Substitutions in a minibinder against a Halomonas DUF2383 protein

The target was a DUF2383 domain-containing protein from Halomonas, or possibly one domain of it. Its site combined a largely nonpolar helical surface with loops bearing aromatic side chains, and had charged residues at one edge. Structures and outcomes alike were computed, with no affinity measurements behind them.

Target sequence: MTAPLFALPRCDSDTLPQSQLLRLYQHELHELGRYRKLALGFLPGRQDISLVMALFGIECEERLDTLRHLLSQMMPHAERKIFTRQRAVGPMDTFPSQFFVNEDEGVRRLLTQALLDTQASFRFYEDQLRFCCTNEIRKSLHRFIEQNRVAQRIKEELLA

Starting 63-residue binder: MSKIEKRYEELKADPAFEEAVKAILKLAGDDSPESKKIIEKVLLAKFDNVEELKAFLEFAKKQ

Modelled complex:
């Protein structure tokens, strides 16, 4: 029996390497912005946590560099300039009045949310891996997953 | 020089950087050399350009 056409995933456009790389890129931009805000928010009151969040943000920048490299191999040169101008954090309106965190309840709330986001990223990468068509993207996803596992364990330790 | 190293040099060169370090040290209530090193490292890692650093400085001064 042949598989029904409407039962097959519509992988045509959503699973193309370029589309997959763009989704990964946007994901990492959002992650970078979150870690940058967390690092700044913890900076006066919990510098130990602030530094850890900064390091996760640097990892996001490294992942973004990997994705830019892969995109440059697949996209016309003019389209690459669009991605080099995207920003992880918006301008002035990203600093609410109670931005800095130093109370135990707030620290635990933000770390718990960050842990949940890391778990969501892990599931996101695993879903992308199921649709991966190239060895380069697959190798990158495996590396991203391992970094994500380490980040999860570190956050669990910070919450213990 | 890498893009990140050039970014860090541009941020460090602007007077707003030292002002931001001082503003955060004041909020932290700790002026130790260890605290200053951490604050400098984090501030360098979090801004793409001087304009973002200056916007953060103005916010931090109001706290």
């Amino acid at each position: 029996m042949t598989a029904p056409l409407f039962a097959l995933p519509r992988c045509d456009s959503d699973t193309l390497p370029q589309s997959q790389l763009l989704r990964l890129y946007q994901h990492e931009l959002h992650e970078l912005g979150r870690y940058r805000k967390l690092a700044l928010g913890f900076l006066p009151g919990r510098q130990d946590i602030s530094l850890v969040m900064a390091l996760f943000g640097i990892e996001c920048e490294e992942r973004l560099d990997t994705l830019r490299h892969l995109l440059s191999q697949m996209m016309p040169h003019a389209e690459r300039k669009i991605f080099t101008r995207q920003r992880a954090v918006g301008p002035m309106d990203t600093f609410p009045s109670q931005f800095f965190v130093n109370e135990d309840e707030g620290v635990r709330r933000l770390l718990t949310q960050a842990l949940l986001d890391t778990q969501a990223s892990f599931r996101f990468y695993e879903d992308q891996l199921r649709f991966c068509c190239t060895n380069e993207i697959r190798k990158s996803l495996h590396r991203f997953i391992e970094q994500n596992r380490v980040a999860q364990r570190i956050k669990e330790e910070l919450l213990a | 020089m890498s893009k990140i190293e050039k970014r860090y040099e541009e941020l460090k060169a602007d007077p707003a950087f030292e002002e931001a370090v001082k503003a955060i040290l004041k909020l932290a209530g700790d002026d130790s050399p260890e605290s200053k090193k951490i604050i400098e490292k984090v501030l360098l890692a979090k801004f793409d350009n001087v304009e973002e650093l200056k916007a953060f400085l103005e916010f931090a001064k109001k706290q």

Each round introduced one substitution into the parent, the best design up to that point.

In round 1, L27E left predicted binding unchanged, and the starting design remained the parent. L27, in the binder's second helix, lay against target P44 and F100, and glutamate reached both as well. Its methylene groups may have stood in for leucine, although several contacts elsewhere also shifted.

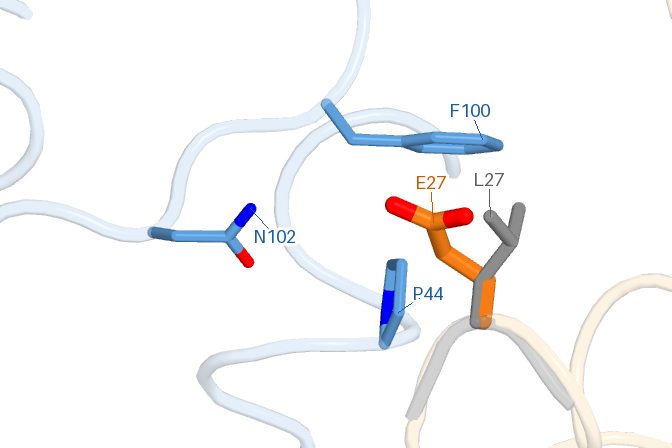
L27E beside target P44, F100 and N102, with the old side chain in gray, the new one in orange and target residues in blue. Here and below, any dashes link polar atoms that lie close in one sampled model; the text counts only contacts that most of the models share.

Round 2 tested F59S, which made the design far less likely to bind, by the model, and was discarded. F59 in the fourth helix had nestled among target F95, F99 and F100. The variant could not be placed reliably on the target, plausibly because a small polar side chain left this aromatic cluster without a partner.

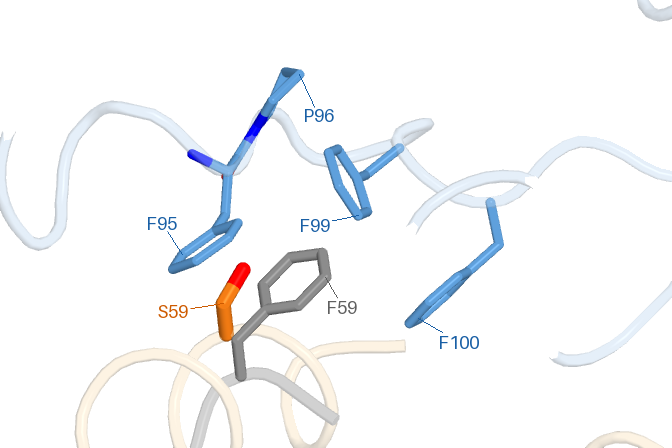
F59S, laid onto the parent's pose, with target F95, P96, F99 and F100.

With L27V in round 3, predicted affinity fell, so leucine was kept. Valine is shorter and branches nearer the backbone, but it still met target P44 and F100, and the contacts did not explain the decline.

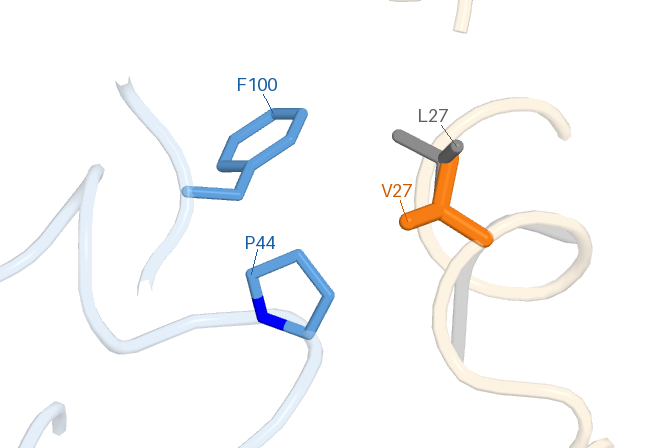
L27V with target P44 and F100.

N49E, in round 4, greatly improved predicted binding and gave a new parent. In the loop after the binder's third helix, N49 had only grazed target R87, whereas the longer, negatively charged glutamate formed a salt bridge with it. The backbones of binder A45 and K46 also gained hydrogen bonds to target R36, and binder V42 reached target S50, while K46 lost target A39 and A54. The new charge pair probably anchored the loop and helped settle the adjoining helix.

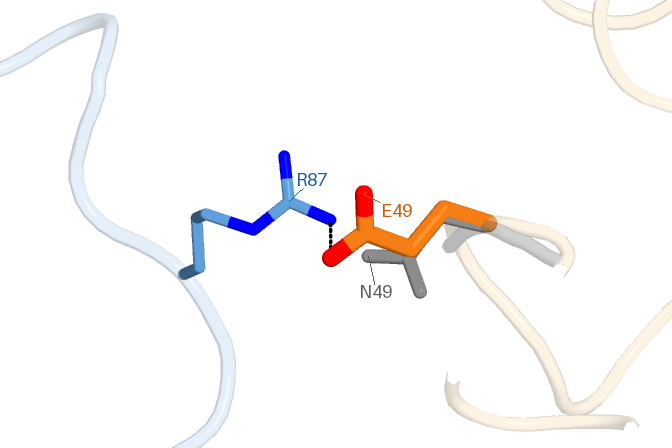
N49E with target R87.

Round 5 introduced L27I, which reduced predicted binding and was dropped. Isoleucine preserved the contacts with target P44 and F100. Farther away, binder A45 lost target I58, and binder K46 regained target A39 and A54 but came near the similarly charged target R36. These distant shifts may have mattered more than the local change.

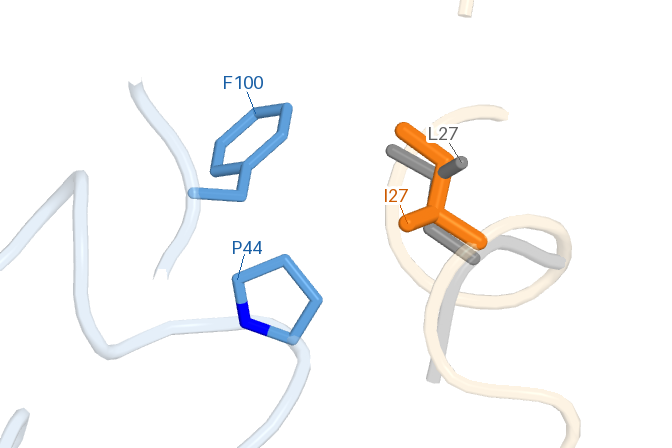
L27I with target P44 and F100.

In round 6, V42I caused a large fall in predicted affinity and was not retained. V42, in the third helix, had sat against target A39, L43 and S50; isoleucine kept the first two and exchanged S50 for L51. Both backbone hydrogen bonds to target R36 disappeared, as did the contact of binder A45 with target I58, while binder K46 returned to target A39 and A54. One extra carbon in a snug space may have been enough to displace the end of the helix.

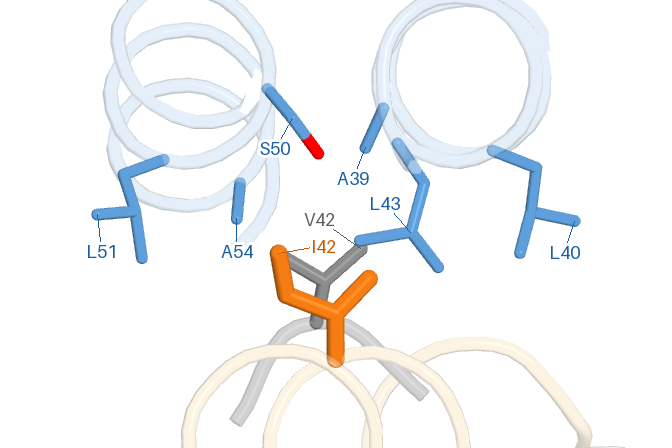
V42I with target A39, L40, L43, S50, L51 and A54.

K46S followed in round 7 and made the design far more likely to bind, by the model, so N49E/K46S became the parent. At the end of the third helix, lysine had rested against target R36 and L40. Serine kept both contacts, though not the backbone hydrogen bond to R36, and binder V42 gained target A54. A likely explanation was that removing a long, positive side chain beside an arginine relieved crowding and repulsion.

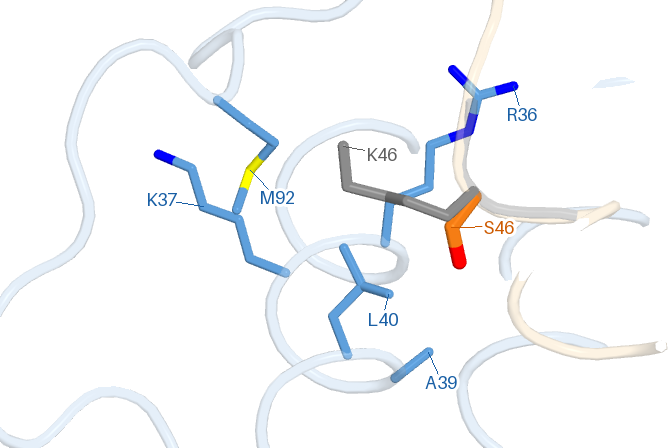
K46S with target R36, K37, A39, L40 and M92.

In round 8, L43M had no clear effect on predicted affinity and was not adopted. Binder L43, in the third helix, had contacted the target's own L43, which methionine only brushed. Binder F47 meanwhile gained target M92, perhaps offsetting the looser fit.

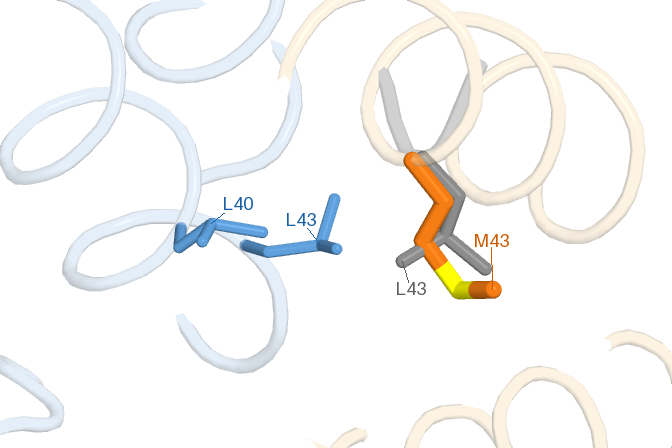
Binder L43M with target L40 and L43.

Round 9 tried A55S; predicted binding was unchanged and the parent stood. In this parent, A55 in the fourth helix made only glancing contact with target M92 and F95, and serine merely skimmed M92. Binder D48 gained a contact with target R87. Position 55 seemed peripheral enough to accept a hydroxyl group.

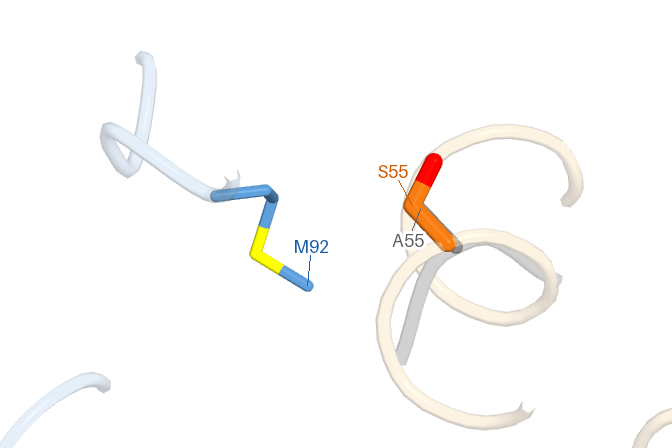
A55S with target M92.

L27V returned in round 10, now on N49E/K46S, and left predicted affinity level, so it was not kept. Both side chains again touched target P44 and F100. The earlier penalty did not recur, suggesting that the cost of a substitution could depend on the rest of the interface.

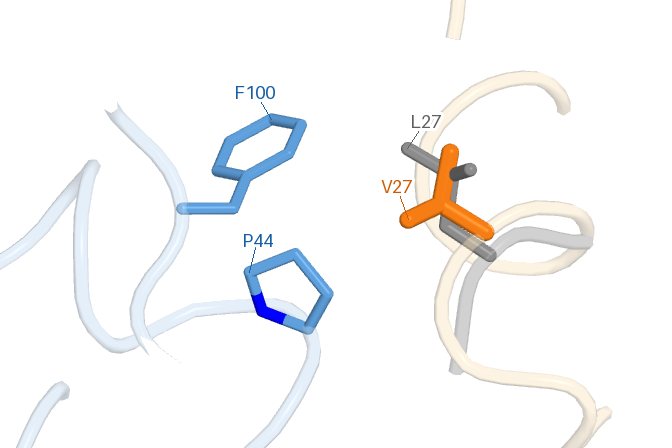
L27V in the N49E/K46S parent, with target P44 and F100.

With F47D in round 11, predicted binding was sharply reduced, and the variant was rejected. F47, in the loop after the third helix, had covered target L40, and the aspartate variant yielded no dependable bound arrangement. A carboxylate is a poor partner for leucine, and a third consecutive acid beside binder D48 and E49 may also have disturbed the loop.

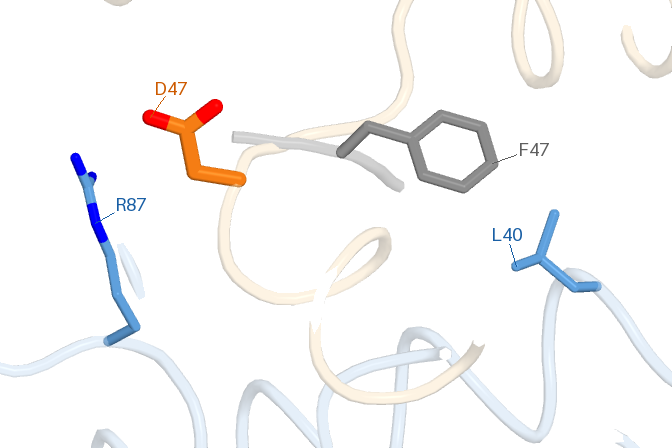
F47D, laid onto the parent's pose, with target L40 and R87.

In round 12, I38M was about as likely to bind as the parent, by the model, and did not replace it. Either side chain reached from the third helix to target Q47 and L51, consistent with their similar size and nonpolar character. Binder I39 gained target Q47, while binder S46 lost target R36.

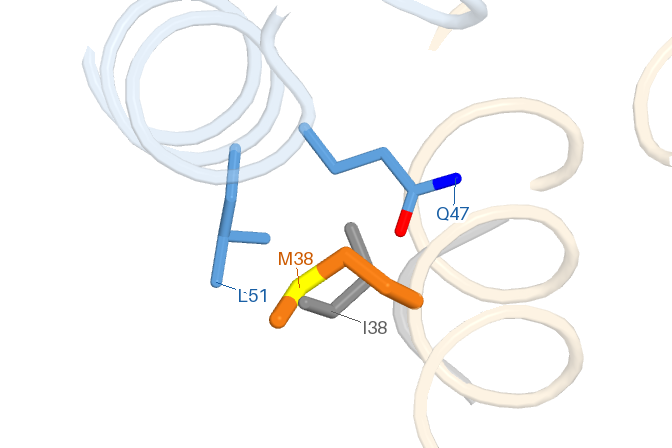
I38M with target Q47 and L51.

L27F, in round 13, left predicted binding unchanged and was set aside. The ring met target P44 and F100 just as leucine had, so its added bulk found no new partner.

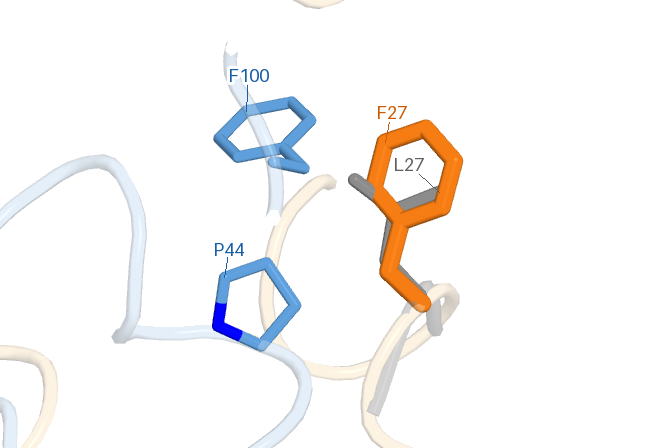
L27F with target P44 and F100.

Round 14 repeated L27I on the current parent; predicted affinity held steady, and leucine stayed. The contacts with target P44 and F100 persisted, this time without the distant shifts of round 5. The absence of binder K46 may have made the difference.

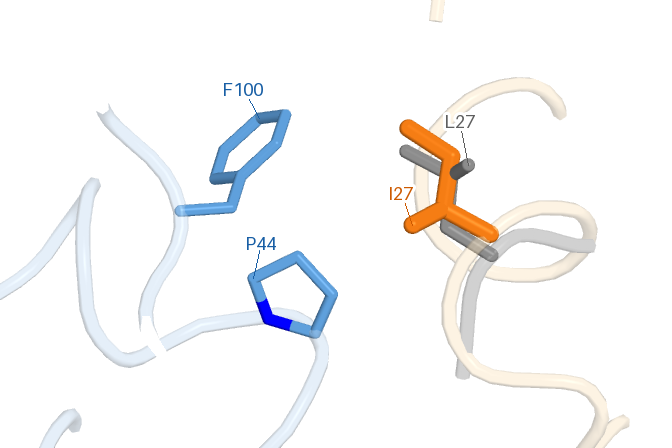
L27I in the N49E/K46S parent, with target P44 and F100.

In round 15, F56M produced no appreciable change in predicted binding and was not carried forward. F56 in the fourth helix had bridged target L40, F95 and F100, whereas methionine scarcely reached F95. Binder A60 gained target F100, which may have compensated in part, but the contacts did not fully explain this tolerance.

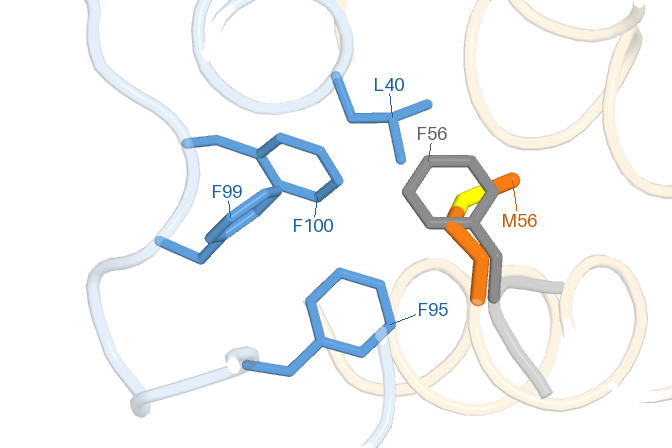
F56M with target L40, F95, F99 and F100.

Round 16 tested K41P, with predicted affinity about the same and the parent retained. K41 in the third helix had leaned on target L51, while proline made no consistent contact, suggesting that this interaction contributed little. Proline usually destabilizes a helix, but no such cost was evident in the outcome.

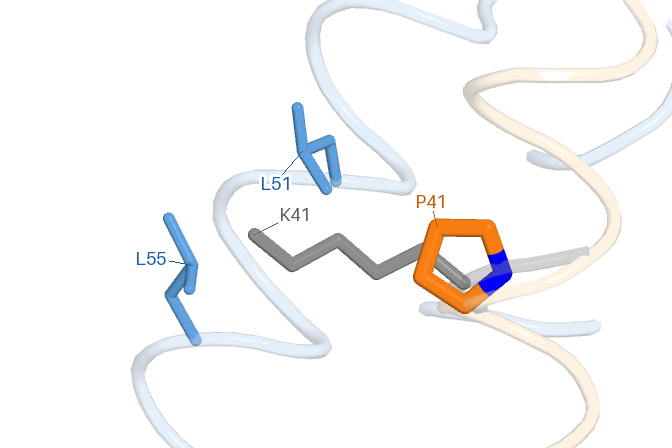
K41P with target L51 and L55.

F59I, in round 17, left the design about as likely to bind, by the model, and was not adopted. Isoleucine held target F95 and F99 but gave up F100, and binder K41 lost target L51. Set beside F59S, which was tested on the starting design, this suggested that the position needed nonpolar bulk more than an aromatic ring.

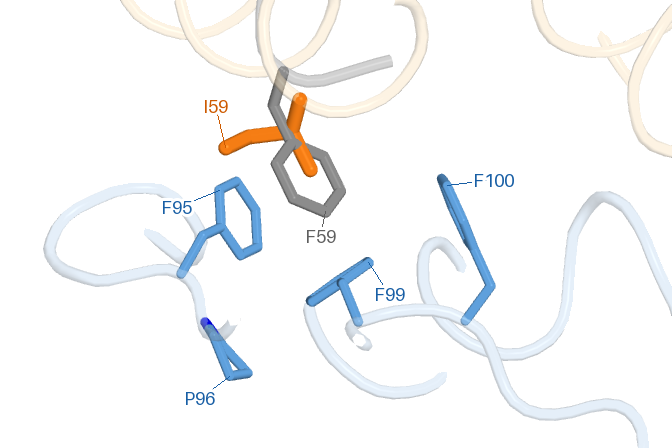
F59I with target F95, P96, F99 and F100.

In round 18, L27Y left predicted binding unchanged, and the parent was kept. Tyrosine lay against target P44 and F100, like every other residue tried there, and its hydroxyl brought no apparent benefit.

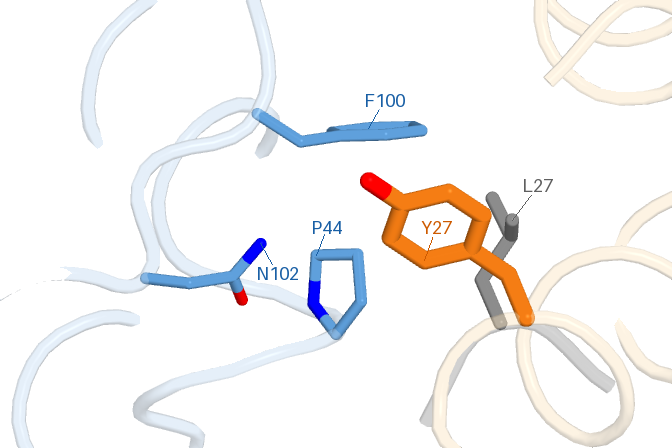
L27Y with target P44, F100 and N102.

The best design overall was N49E/K46S, which had a confidently modelled interface and far better predicted binding than the start.

Final sequence: MSKIEKRYEELKADPAFEEAVKAILKLAGDDSPESKKIIEKVLLASFDEVEELKAFLEFAKKQ

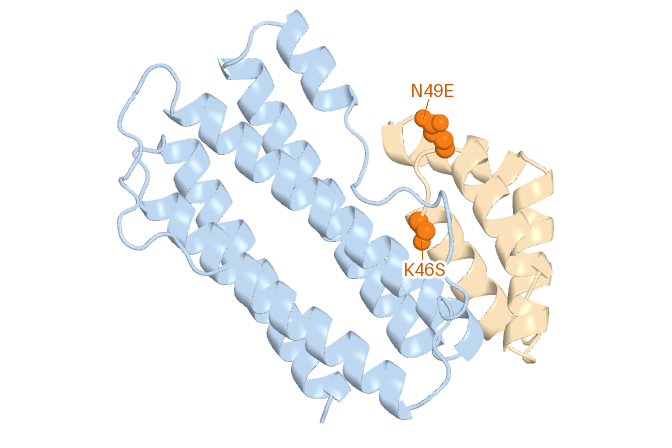
The whole final complex, with the target in pale blue, the binder in pale orange and binder S46 and E49 as orange spheres.

Taken together, the predictions favored a nonpolar binder face with an acidic loop at its edge. The gains came from glutamate at binder position 49, paired with target R87, and from the small, neutral serine in place of lysine at 46, beside target R36. Salt bridges from binder D48 to target R36 and from binder R7 to target E61, and the contacts of binder I24 with target L43, P44 and F100, were also present but went untested.

Within the nonpolar face, the predictions favored a compact valine at binder position 42 against the target's helical surface, phenylalanine over aspartate at 47 against target L40, and a sizeable hydrophobic residue at 59 against target F95 and F99. In the final design, binder positions 27, 38, 41, 43, 55 and 56 accepted the substitutions tried without predicted gain. The features to avoid, by the model, were extra bulk at 42, a long positive side chain at 46, an acid at 47 and a small polar residue at 59.